Antibody variants against histidine triad nucleotide-binding protein

Target, histidine triad nucleotide-binding protein: MQNKHLFTIILIFQFLVGFAQSKEYQAKKERKIKQGSVFTKIIKKELPATILYEDKDVIAFLPIRLQSKVHVLIVPKKEIPTINDINEKDAMLLGKLFLVAKKIAKEKGVAETGYRLSMNINEDAGQSVFHLHMHLLGGEKLGPMVQINK

Starting antibody Fv, numbered sequentially along each chain: VH: EVQLVQSGAEVKKPGASVKVSCKASGYTITYFWTHWVRQAPGQGLEWIGGIWVERNKTKYRQKFQGRVTMTADTSTSTVYMELSSLRSEDTAVYYCARTSHVVKPYVEGIFFAVWGQGTLVTVSS VL: DVQVTQSPSSLSASVGDRVTITCRSSQSIDGNRDFWGLSWYLHKPGKAPQLLIYEISTRASGVPDRFSGSGSGTDFTLTISSLQPEDFATYYCMQLLKKTTTFGQGTKVEIK

Computed backbone of the complex, before any changes:
């Protein structure tokens, strides 16, 4: 009885241990959300960008520094900080991001040769703009999905 | 290599105009705001205004409104600032600066990342 | 018009000293969507200004660890943890708003 109770407590304690973001990162994230993102300024035409697609819900534009021969940012106009902040009403908007990606991949000539779609969420993924965005990468052989330098 | 190279020093009389050039290399000027800042002798840095050519947008500090005009020539990657009705207090070093620092694939904040070398404009009778 | 006031206007310090420069804005950044950034610059005679800190606390590439920025609301601070001979210069904060950009009046740091 006592050994069974101890095992239950240990199991519950182990389940509660998880990963956490640094306090510094969380503070910067909260401030940036309140201030609005650079993507919000691009959407409002207050900052320059080379726009490849735009409608009432979605904008797609070139990054300032390409990470592959084809590299496009696909961004919902709605201010959603991360994927963790979506709700069910956002489902159609999120689906539209993929439809825009399909259109752009065809226009850029990477539909058949291949491309990668990725999103970075929070500290371990290196998110520094807290406005949901999807990278479209292609036009050459892309490296491994993840490479950890050790 | 990203660089801003400005035109040479100028000497002007009161009432004249001056046009300072800022030639960009290593990037496309339409993707960035370009700003102008001056420093008069013994004074601090003073923002004059900025230009974004693609959207035909300018911003000028109120005290320069009506005397300053900013333009660009995309074919030569050059931004210009023209200041008219010059006074002795317009004697200063004039700097152009590009906004933003490209650390990641997108603009990561708004600040003056790249500066020209400065152009001395002397206004004397 | 937004006003940005630096303190002190000048100071003298020795190599190895900790130096603190403050910048006060007439407008708070708290939830202000017109606030686009606060940055710090170093300026030496005969040279172009050099970016040190952007977005209040982020060091620019190549800037030594002894430089740090902090602040919130209307009050912002540049700290040099251990002053070096090459740090003698005039330091400026700059507040970028949607419509205007404003420099502080500058802080001249003189090495004893």
């Amino acid at each position: 009885m006592q050994n069974k109770h101890l095992f239950t407590i240990i199991l519950i304690f182990q389940f509660l241990v998880g990963f956490a973001q640094s306090k510094e990162y969380q503070a910067k994230k909260e401030r940036k959300i309140k201030q609005g993102s650079v993507f919000t300024k691009i959407i409002k035409k207050e900052l320059p960008a080379t726009i490849l697609y735009e409608d009432k819900d979605v904008i797609a534009f070139l990054p300032i520094r390409l990470q592959s021969k084809v590299h496009v940012l696909i961004v919902p106009k709605k201010e959603i900080p991360t994927i963790n902040d979506i709700n069910e009403k956002d489902a159609m908007l999120l689906g539209k991001l993929f439809l825009v990606a399909k259109k752009i991949a065809k226009e850029k000539g990477v539909a058949e040769t291949g491309y990668r779609l990725s999103m970075n969420i929070n500290e371990d993924a290196g998110q520094s703009v807290f406005h949901l965005h999807m990278h479209l990468l292609g036009g050459e052989k892309l490296g491994p999905m993840v490479q950890i330098n050790k | 290599e990203v660089q801003l190279v400005q035109s040479g020093a100028e000497v002007k009389k009161p009432g004249a105009s001056v046009k300072v050039s800022c030639k960009a290399s290593g990037y496309t000027i339409t993707y960035f705001w370009t700003h102008w800042v001056r420093q008069a002798p013994g004074q601090g840095l003073e923002w004059i205004g900025g230009i974004w050519v693609e959207r035909n947008k300018t911003k000028y500090r109120q005290k320069f409104q009506g005397r300053v005009t900013m333009t660009a020539d995309t074919s030569t990657s050059t931004v210009y600032m023209e200041l008219s009705s010059l006074r002795s207090e317009d004697t200063a070093v004039y700097y152009c600066a590009r906004t933003s620092h490209v650390v990641k694939p997108y603009v990561e904040g708004i600040f003056f990342a790249v500066w020209g070398q400065g152009t001395l404009v002397t206004v004397s009778s | 018009d937004v006003q940005v006031t630096q303190s002190p206007s000048s100071l003298s310090a020795s190599v190895g000293d900790r130096v603190t420069i403050t910048c006060r804005s007439s407008q708070s950044i708290d939830g202000n969507r017109d606030f686009w950034g606060l940055s710090w610059y170093l300026h030496k005679p005969g040279k172009a200004p050099q970016l040190l800190i952007y977005e209040i606390s982020t060091r620019a590439s190549g800037v030594p660890d002894r430089f740090s920025g902090s602040g919130s609301g209307t009050d912002f601070t540049l700290t040099i943890s251990s002053l070096q001979p090459e740090d003698f210069a005039t330091y400026y904060c700059m507040q970028l708003l949607k419509k205007t950009t404003t420099f502080g009046q500058g802080t001249k740091v003189e090495i004893k």

All structures and outcomes here are computed predictions, judged at the binding interface rather than measured.

Q: Heavy-chain Val107, in CDR-H3, has no lasting contact with the target. What does Val107 to Ala do?

A: Computed binding goes up sharply, and this mutant becomes the working design. The Ala107 backbone hydrogen-bonds to target Ser128, while heavy-chain Tyr106 and Glu108 gain contacts with target Gly126 and Ser128, respectively. The smaller side chain probably lets the loop settle closer.

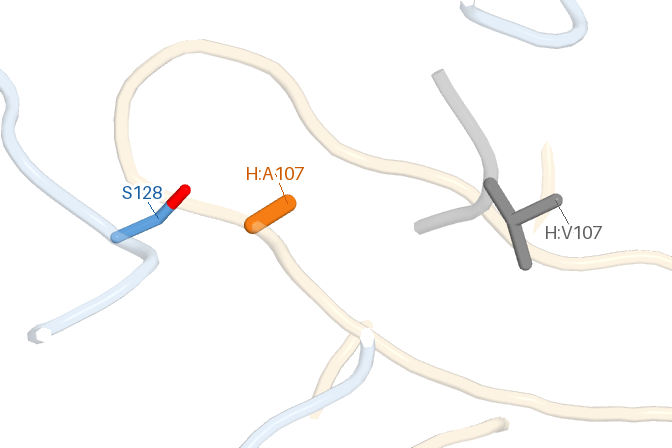
Heavy-chain Val107 (gray) to Ala (orange) beside target Ser128 (blue), with the old binder overlaid on the new pose. The close-ups each come from a single predicted structure, whose polar contacts are dashed; the discussion ignores those that don't recur across predictions.

Q: Heavy-chain His101 lies against target Val38, Leu47 and Ile64, and the heavy-chain Lys104 backbone hydrogen-bonds to target Ser128. What follows from His101 to Tyr with Lys104 to Glu?

A: Computed binding goes up greatly, and both are kept. Tyr101 adds target Ile42 to its hydrophobic contacts. Glu104 hydrogen-bonds to target His133 and the backbone of target Ser128 and Val129. Fuller packing and a well-placed carboxylate may both contribute.

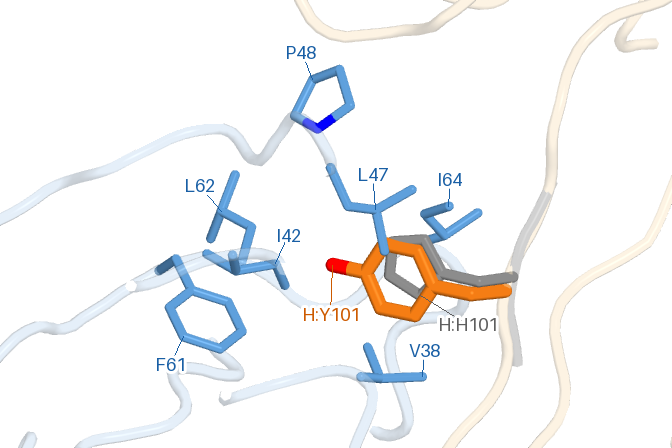
Heavy-chain His101 to Tyr among target Val38, Ile42, Leu47 and Ile64.

Q: Heavy-chain Tyr31, in CDR-H1, rests on target Ala49 and Thr50. How does Tyr31 to Asn fare?

A: Computed binding holds about level, so Tyr31 stays. Asn31 hydrogen-bonds to target Thr50, perhaps offsetting the lost packing.

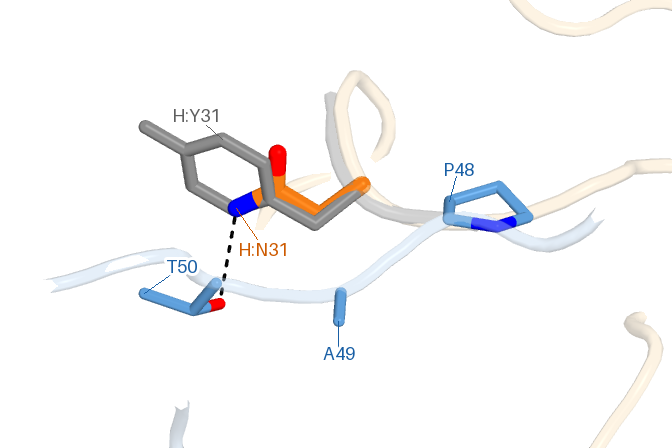
Heavy-chain Tyr31 to Asn near target Ala49 and Thr50.

Q: Heavy-chain Thr99 grazes target Leu47, and heavy-chain Ala113 makes no consistent contact. What about Thr99 to Leu with Ala113 to Asp?

A: Computed binding goes up, and both join the working design. Leu99 remains marginal, while Asp113 forms a salt bridge with target Arg65, and heavy-chain Glu104 gains a hydrogen bond to target Asn120. These polar contacts plausibly help, though neither substitution is tested alone.

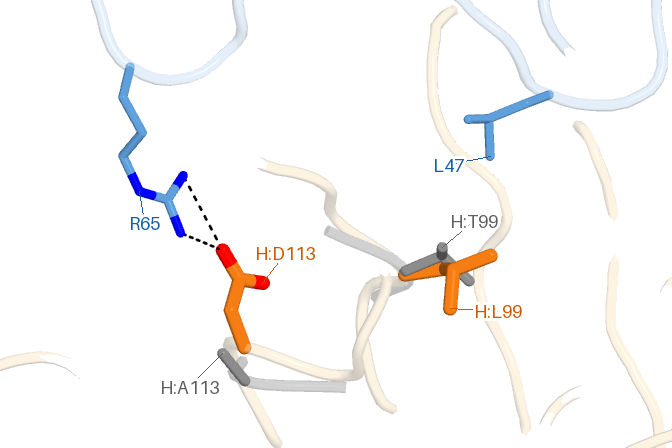
Heavy-chain Thr99 to Leu and Ala113 to Asp with target Leu47 and Arg65.

Q: Heavy-chain Trp52, in CDR-H2, covers target Lys45 through Pro48, and light-chain Phe35 meets target Gln35. What happens with Trp52 to Tyr and Phe35 to Gln?

A: Computed binding goes down steeply, and neither is kept. The complex cannot be modelled reliably, so no new contacts can explain the drop. Reduced aromatic surface at either position is a possible cause.

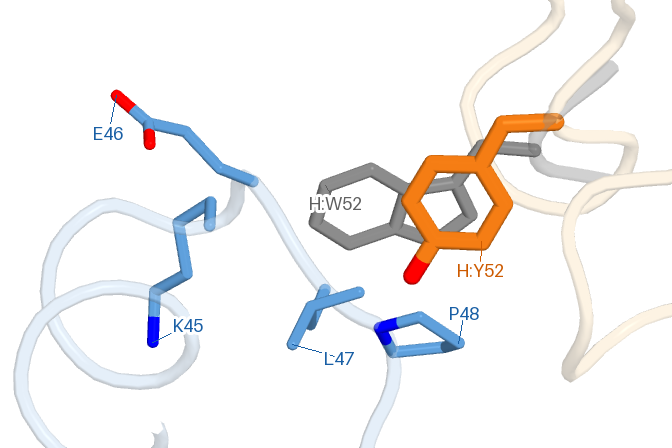
Heavy-chain Trp52 to Tyr with target Lys45 through Pro48.

Q: Heavy-chain Glu104 hydrogen-bonds to target Asn120, Ser128, Val129, His133 and His135, while heavy-chain Tyr106 contacts target Arg65 and Ser128. What comes of Glu104 to Tyr with Tyr106 to Ala?

A: The pair sends computed binding down and is dropped. Tyr104 packs against target Pro63, Gln67, His71 and His135, and Ala106 only brushes the target. The new contacts apparently cannot replace the carboxylate's hydrogen bonds and the ring at 106.

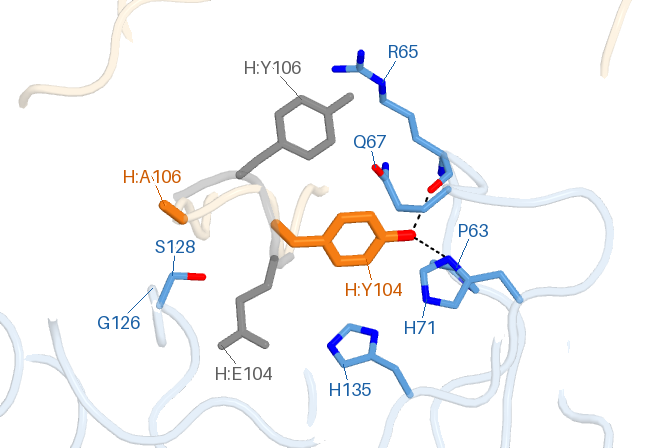
Heavy-chain Glu104 to Tyr and Tyr106 to Ala near target Arg65, His71, Ser128 and His135.

Q: Heavy-chain Trp52 spans target Lys45 through Pro48, and heavy-chain Phe111 skims target Arg65. How does Trp52 to Leu with Phe111 to Asp compare?

A: Computed binding goes down, so the working design stands. Leu52 reaches only target Pro48, and Asp111 finds no stable partner. Leucine may be too small for this surface, though losing Phe111 could also matter.

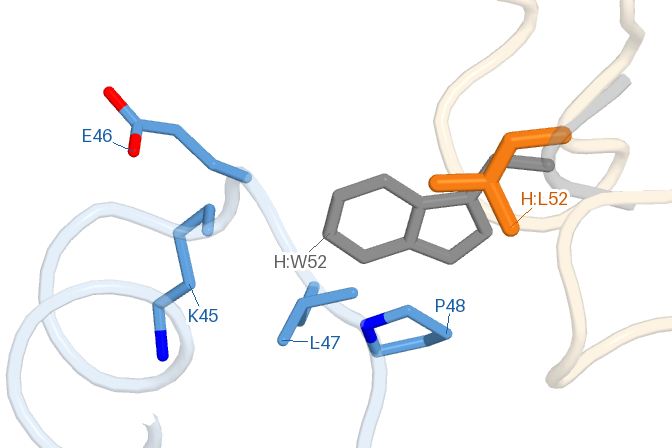
Heavy-chain Trp52 to Leu beside target Lys45 through Pro48.

Q: Heavy-chain Tyr101 sits among target Val38, Ile42, Leu47 and Ile64, and light-chain Glu55 forms salt bridges with target Arg31 and Lys32. What do Tyr101 to Gln and Glu55 to Arg do?

A: Computed binding goes far down, and both are discarded. Gln101 hydrogen-bonds to the backbone of target Pro48 but loses Ile42. Arg55 trades the salt bridges for a hydrogen bond to target Gln35. Poorer hydrophobic packing and a positive charge facing a basic helix are both plausible costs.

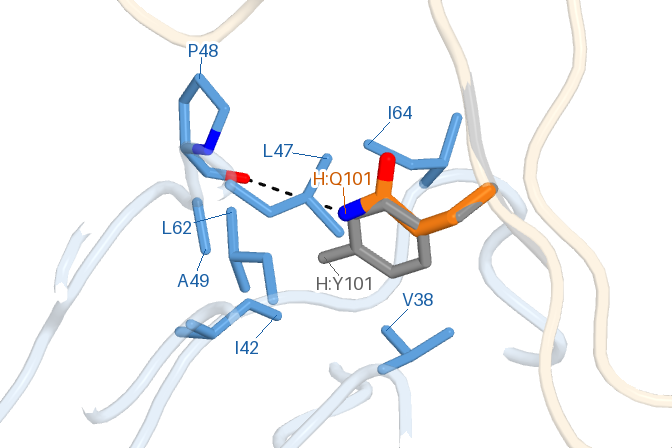
Heavy-chain Tyr101 to Gln among target Val38, Ile42, Leu47, Pro48 and Ile64.

Q: Heavy-chain Tyr31 touches target Ala49 and Thr50. What is the effect of Tyr31 to Thr?

A: Little changes in computed binding, and Tyr31 remains. Thr31 touches only target Ala49. Together with the asparagine mutant, this suggests the ring is dispensable.

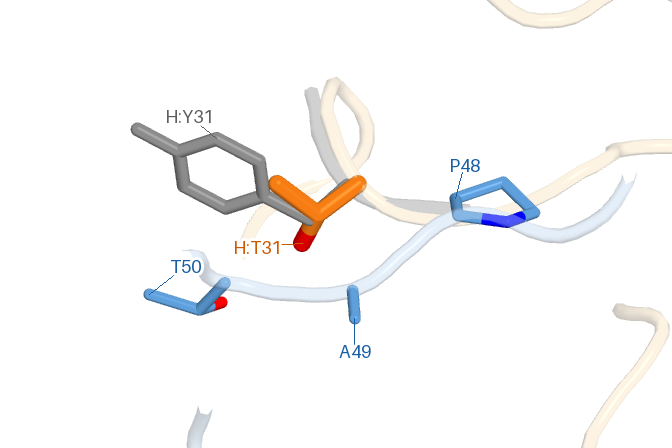
Heavy-chain Tyr31 to Thr near target Ala49 and Thr50.

Q: Heavy-chain Trp33 hydrogen-bonds to the backbone of target Glu46 and leans on Pro48, while heavy-chain Ser100 grazes target Ile64 and Arg65. What about Trp33 to Phe with Ser100 to Asn?

A: Computed binding goes down, and the mutant is set aside. Phe33 contacts target Leu47 and Pro48 but lacks tryptophan's NH donor, and Asn100 stays peripheral. The missing hydrogen bond may explain part of the loss.

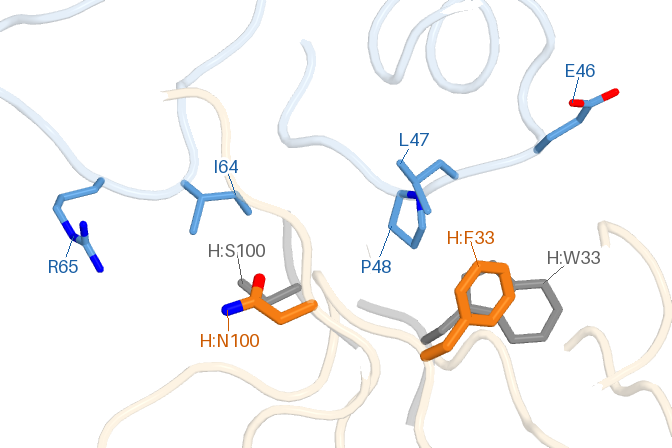
Heavy-chain Trp33 to Phe and Ser100 to Asn with target Glu46, Pro48 and Ile64.

Q: Heavy-chain Val103 touches target Phe39 and Val129. Heavy-chain Glu108 pairs with target Lys32 and hydrogen-bonds to target Val38 and Ser128. What follows from Val103 to Met with Glu108 to Thr?

A: This takes computed binding down, so neither is retained. Met103 additionally reaches target Pro63 and Leu73, but Thr108 loses the salt bridge and hydrogen bonds, and heavy-chain Glu104 changes partners. Added bulk or lost charge may unsettle the loop.

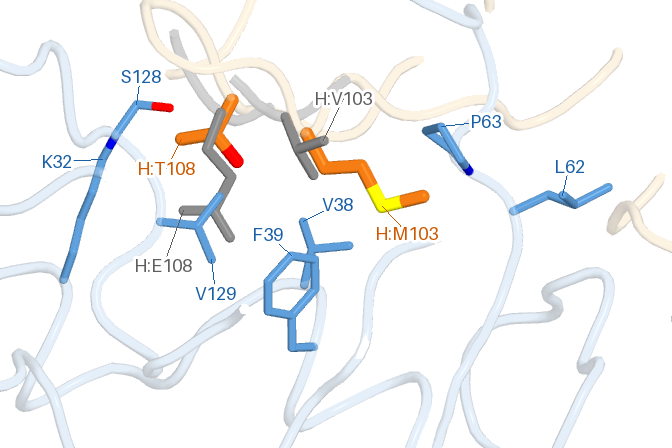
Heavy-chain Val103 to Met and Glu108 to Thr near target Lys32, Phe39, Pro63 and Ser128.

Q: In CDR-L1, light-chain Ile29 skims target Arg31 and Gln35, and light-chain Phe35 rests on that glutamine. What happens with Ile29 to Tyr and Phe35 to Tyr?

A: Computed binding stays about the same, and neither is adopted. Tyr35 preserves the packing against target Gln35, which Tyr29 hardly reaches. Either aromatic ring seems adequate at 35.

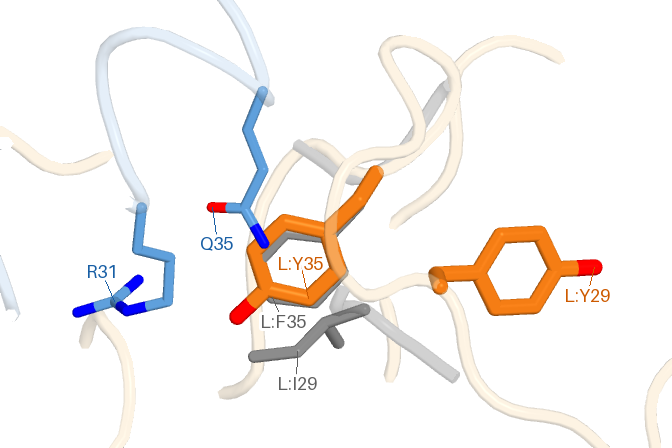
Light-chain Ile29 to Tyr and Phe35 to Tyr beside target Arg31 and Gln35.

Q: Light-chain Glu55 forms salt bridges with target Arg31 and Lys32, as light-chain Lys98 does with target Glu46. How do Glu55 to Leu and Lys98 to Asn fare?

A: Computed binding goes down, and the charged residues stay. Leu55 only brushes the basic pair, while Asn98 hydrogen-bonds to target Glu46. Lost charge pairing at either site or both is the likely reason.

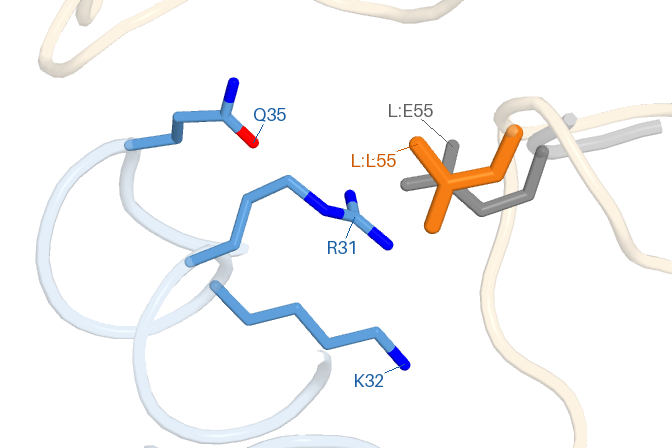
Light-chain Glu55 to Leu near target Arg31, Lys32 and Gln35.

Q: Heavy-chain Arg98 lies near the similarly charged target Arg65, which heavy-chain Tyr106 packs against. What results from Arg98 to Tyr with Tyr106 to Asn?

A: With this pair computed binding goes down, leaving the working design unchanged. Tyr98 has no lasting contact, and Asn106 makes a backbone hydrogen bond to target Gly126 instead of Ser128. Lost packing or altered loop shape may outweigh any relief of repulsion.

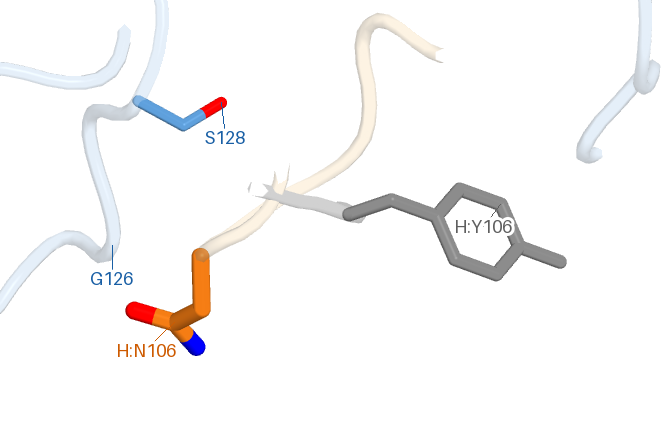
Heavy-chain Tyr106 to Asn near target Gly126 and Ser128, with the old binder overlaid on the new pose.

Q: Heavy-chain Pro105 meets target Gln67, and heavy-chain Ile110 meets target Val38 and Lys41. What do Pro105 to Leu and Ile110 to Phe do?

A: They bring computed binding down and are not kept. Leu105 shifts to target Asn120 and Gly126, and Phe110 adds target Leu47. Heavy-chain Tyr101 and Glu104 both lose contacts, suggesting that extra bulk or the loss of proline's rigidity displaces the loop.

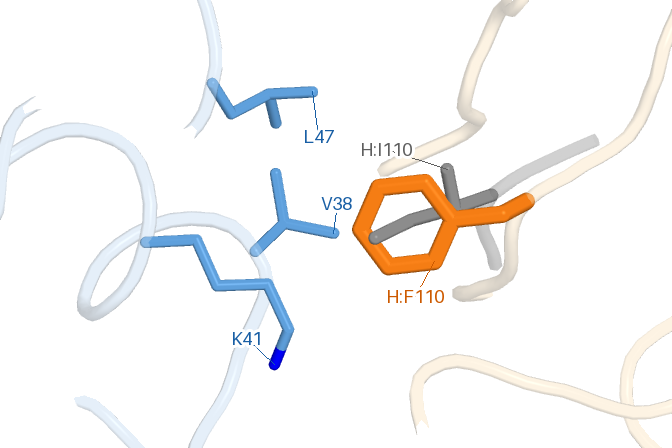
Heavy-chain Ile110 to Phe among target Val38, Lys41 and Leu47.

Q: Heavy-chain Val102 lies against target Arg65, and light-chain Ile56 grazes target Arg31. What about Val102 to Glu with Ile56 to Ser?

A: Computed binding is essentially unchanged, and neither is carried forward. Glu102 forms a salt bridge with target Arg65, while Ser56 makes no regular contact. Light-chain Glu55 loses its bridge to target Arg31, so gains and losses may cancel.

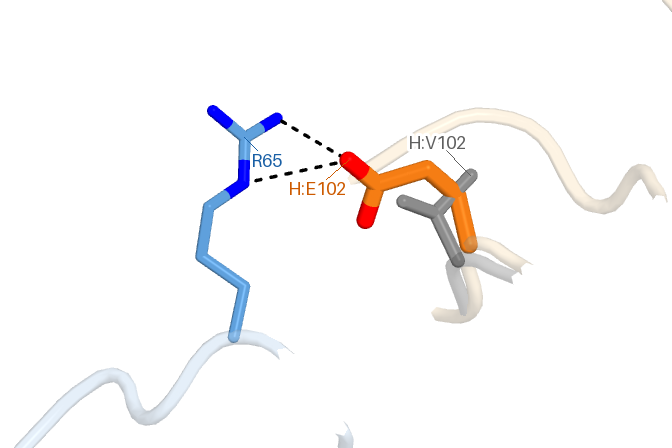
Heavy-chain Val102 to Glu beside target Arg65.

The best design overall carries heavy-chain Thr99 to Leu, His101 to Tyr, Lys104 to Glu, Val107 to Ala and Ala113 to Asp. Its computed binding is far above the starting design's, and its interface is confidently predicted.

Final sequence: VH: EVQLVQSGAEVKKPGASVKVSCKASGYTITYFWTHWVRQAPGQGLEWIGGIWVERNKTKYRQKFQGRVTMTADTSTSTVYMELSSLRSEDTAVYYCARLSYVVEPYAEGIFFDVWGQGTLVTVSS VL: DVQVTQSPSSLSASVGDRVTITCRSSQSIDGNRDFWGLSWYLHKPGKAPQLLIYEISTRASGVPDRFSGSGSGTDFTLTISSLQPEDFATYYCMQLLKKTTTFGQGTKVEIK

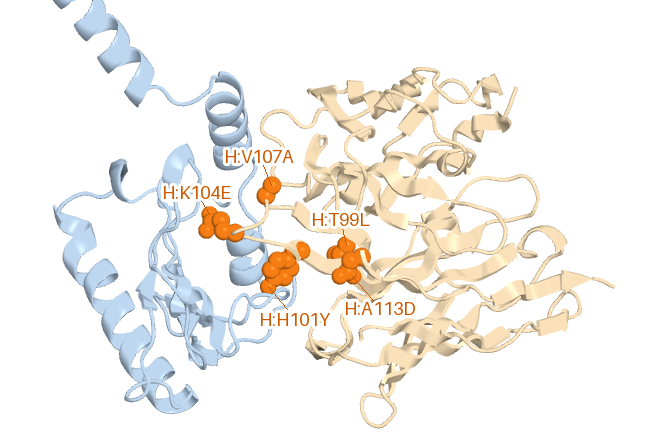
The whole final complex, with the target pale blue, the binder pale orange and side chains that differ from the start as orange spheres.

The predictions favor an interface centered on heavy-chain CDR-H3: a small residue at 107, tyrosine at 101 on the target's hydrophobic patch, and glutamate at 104 facing the target's histidines and Ser128 backbone. Acids at heavy-chain 108 and 113 and light-chain 55 complement target Arg31, Lys32 and Arg65, while light-chain Lys98 complements target Glu46. Heavy-chain Trp33 and Trp52 suit the target loop from Lys45 to Pro48, and heavy-chain Pro105 and Tyr106 appear worth preserving. Most of these preferences come from paired substitutions, so individual contributions remain uncertain.

Heavy-chain 31 tolerates the replacements tried. Elsewhere, the predictions argue against shrinking the central aromatic residues, removing or reversing paired charges, and adding CDR-H3 bulk that gains contacts at the expense of existing ones.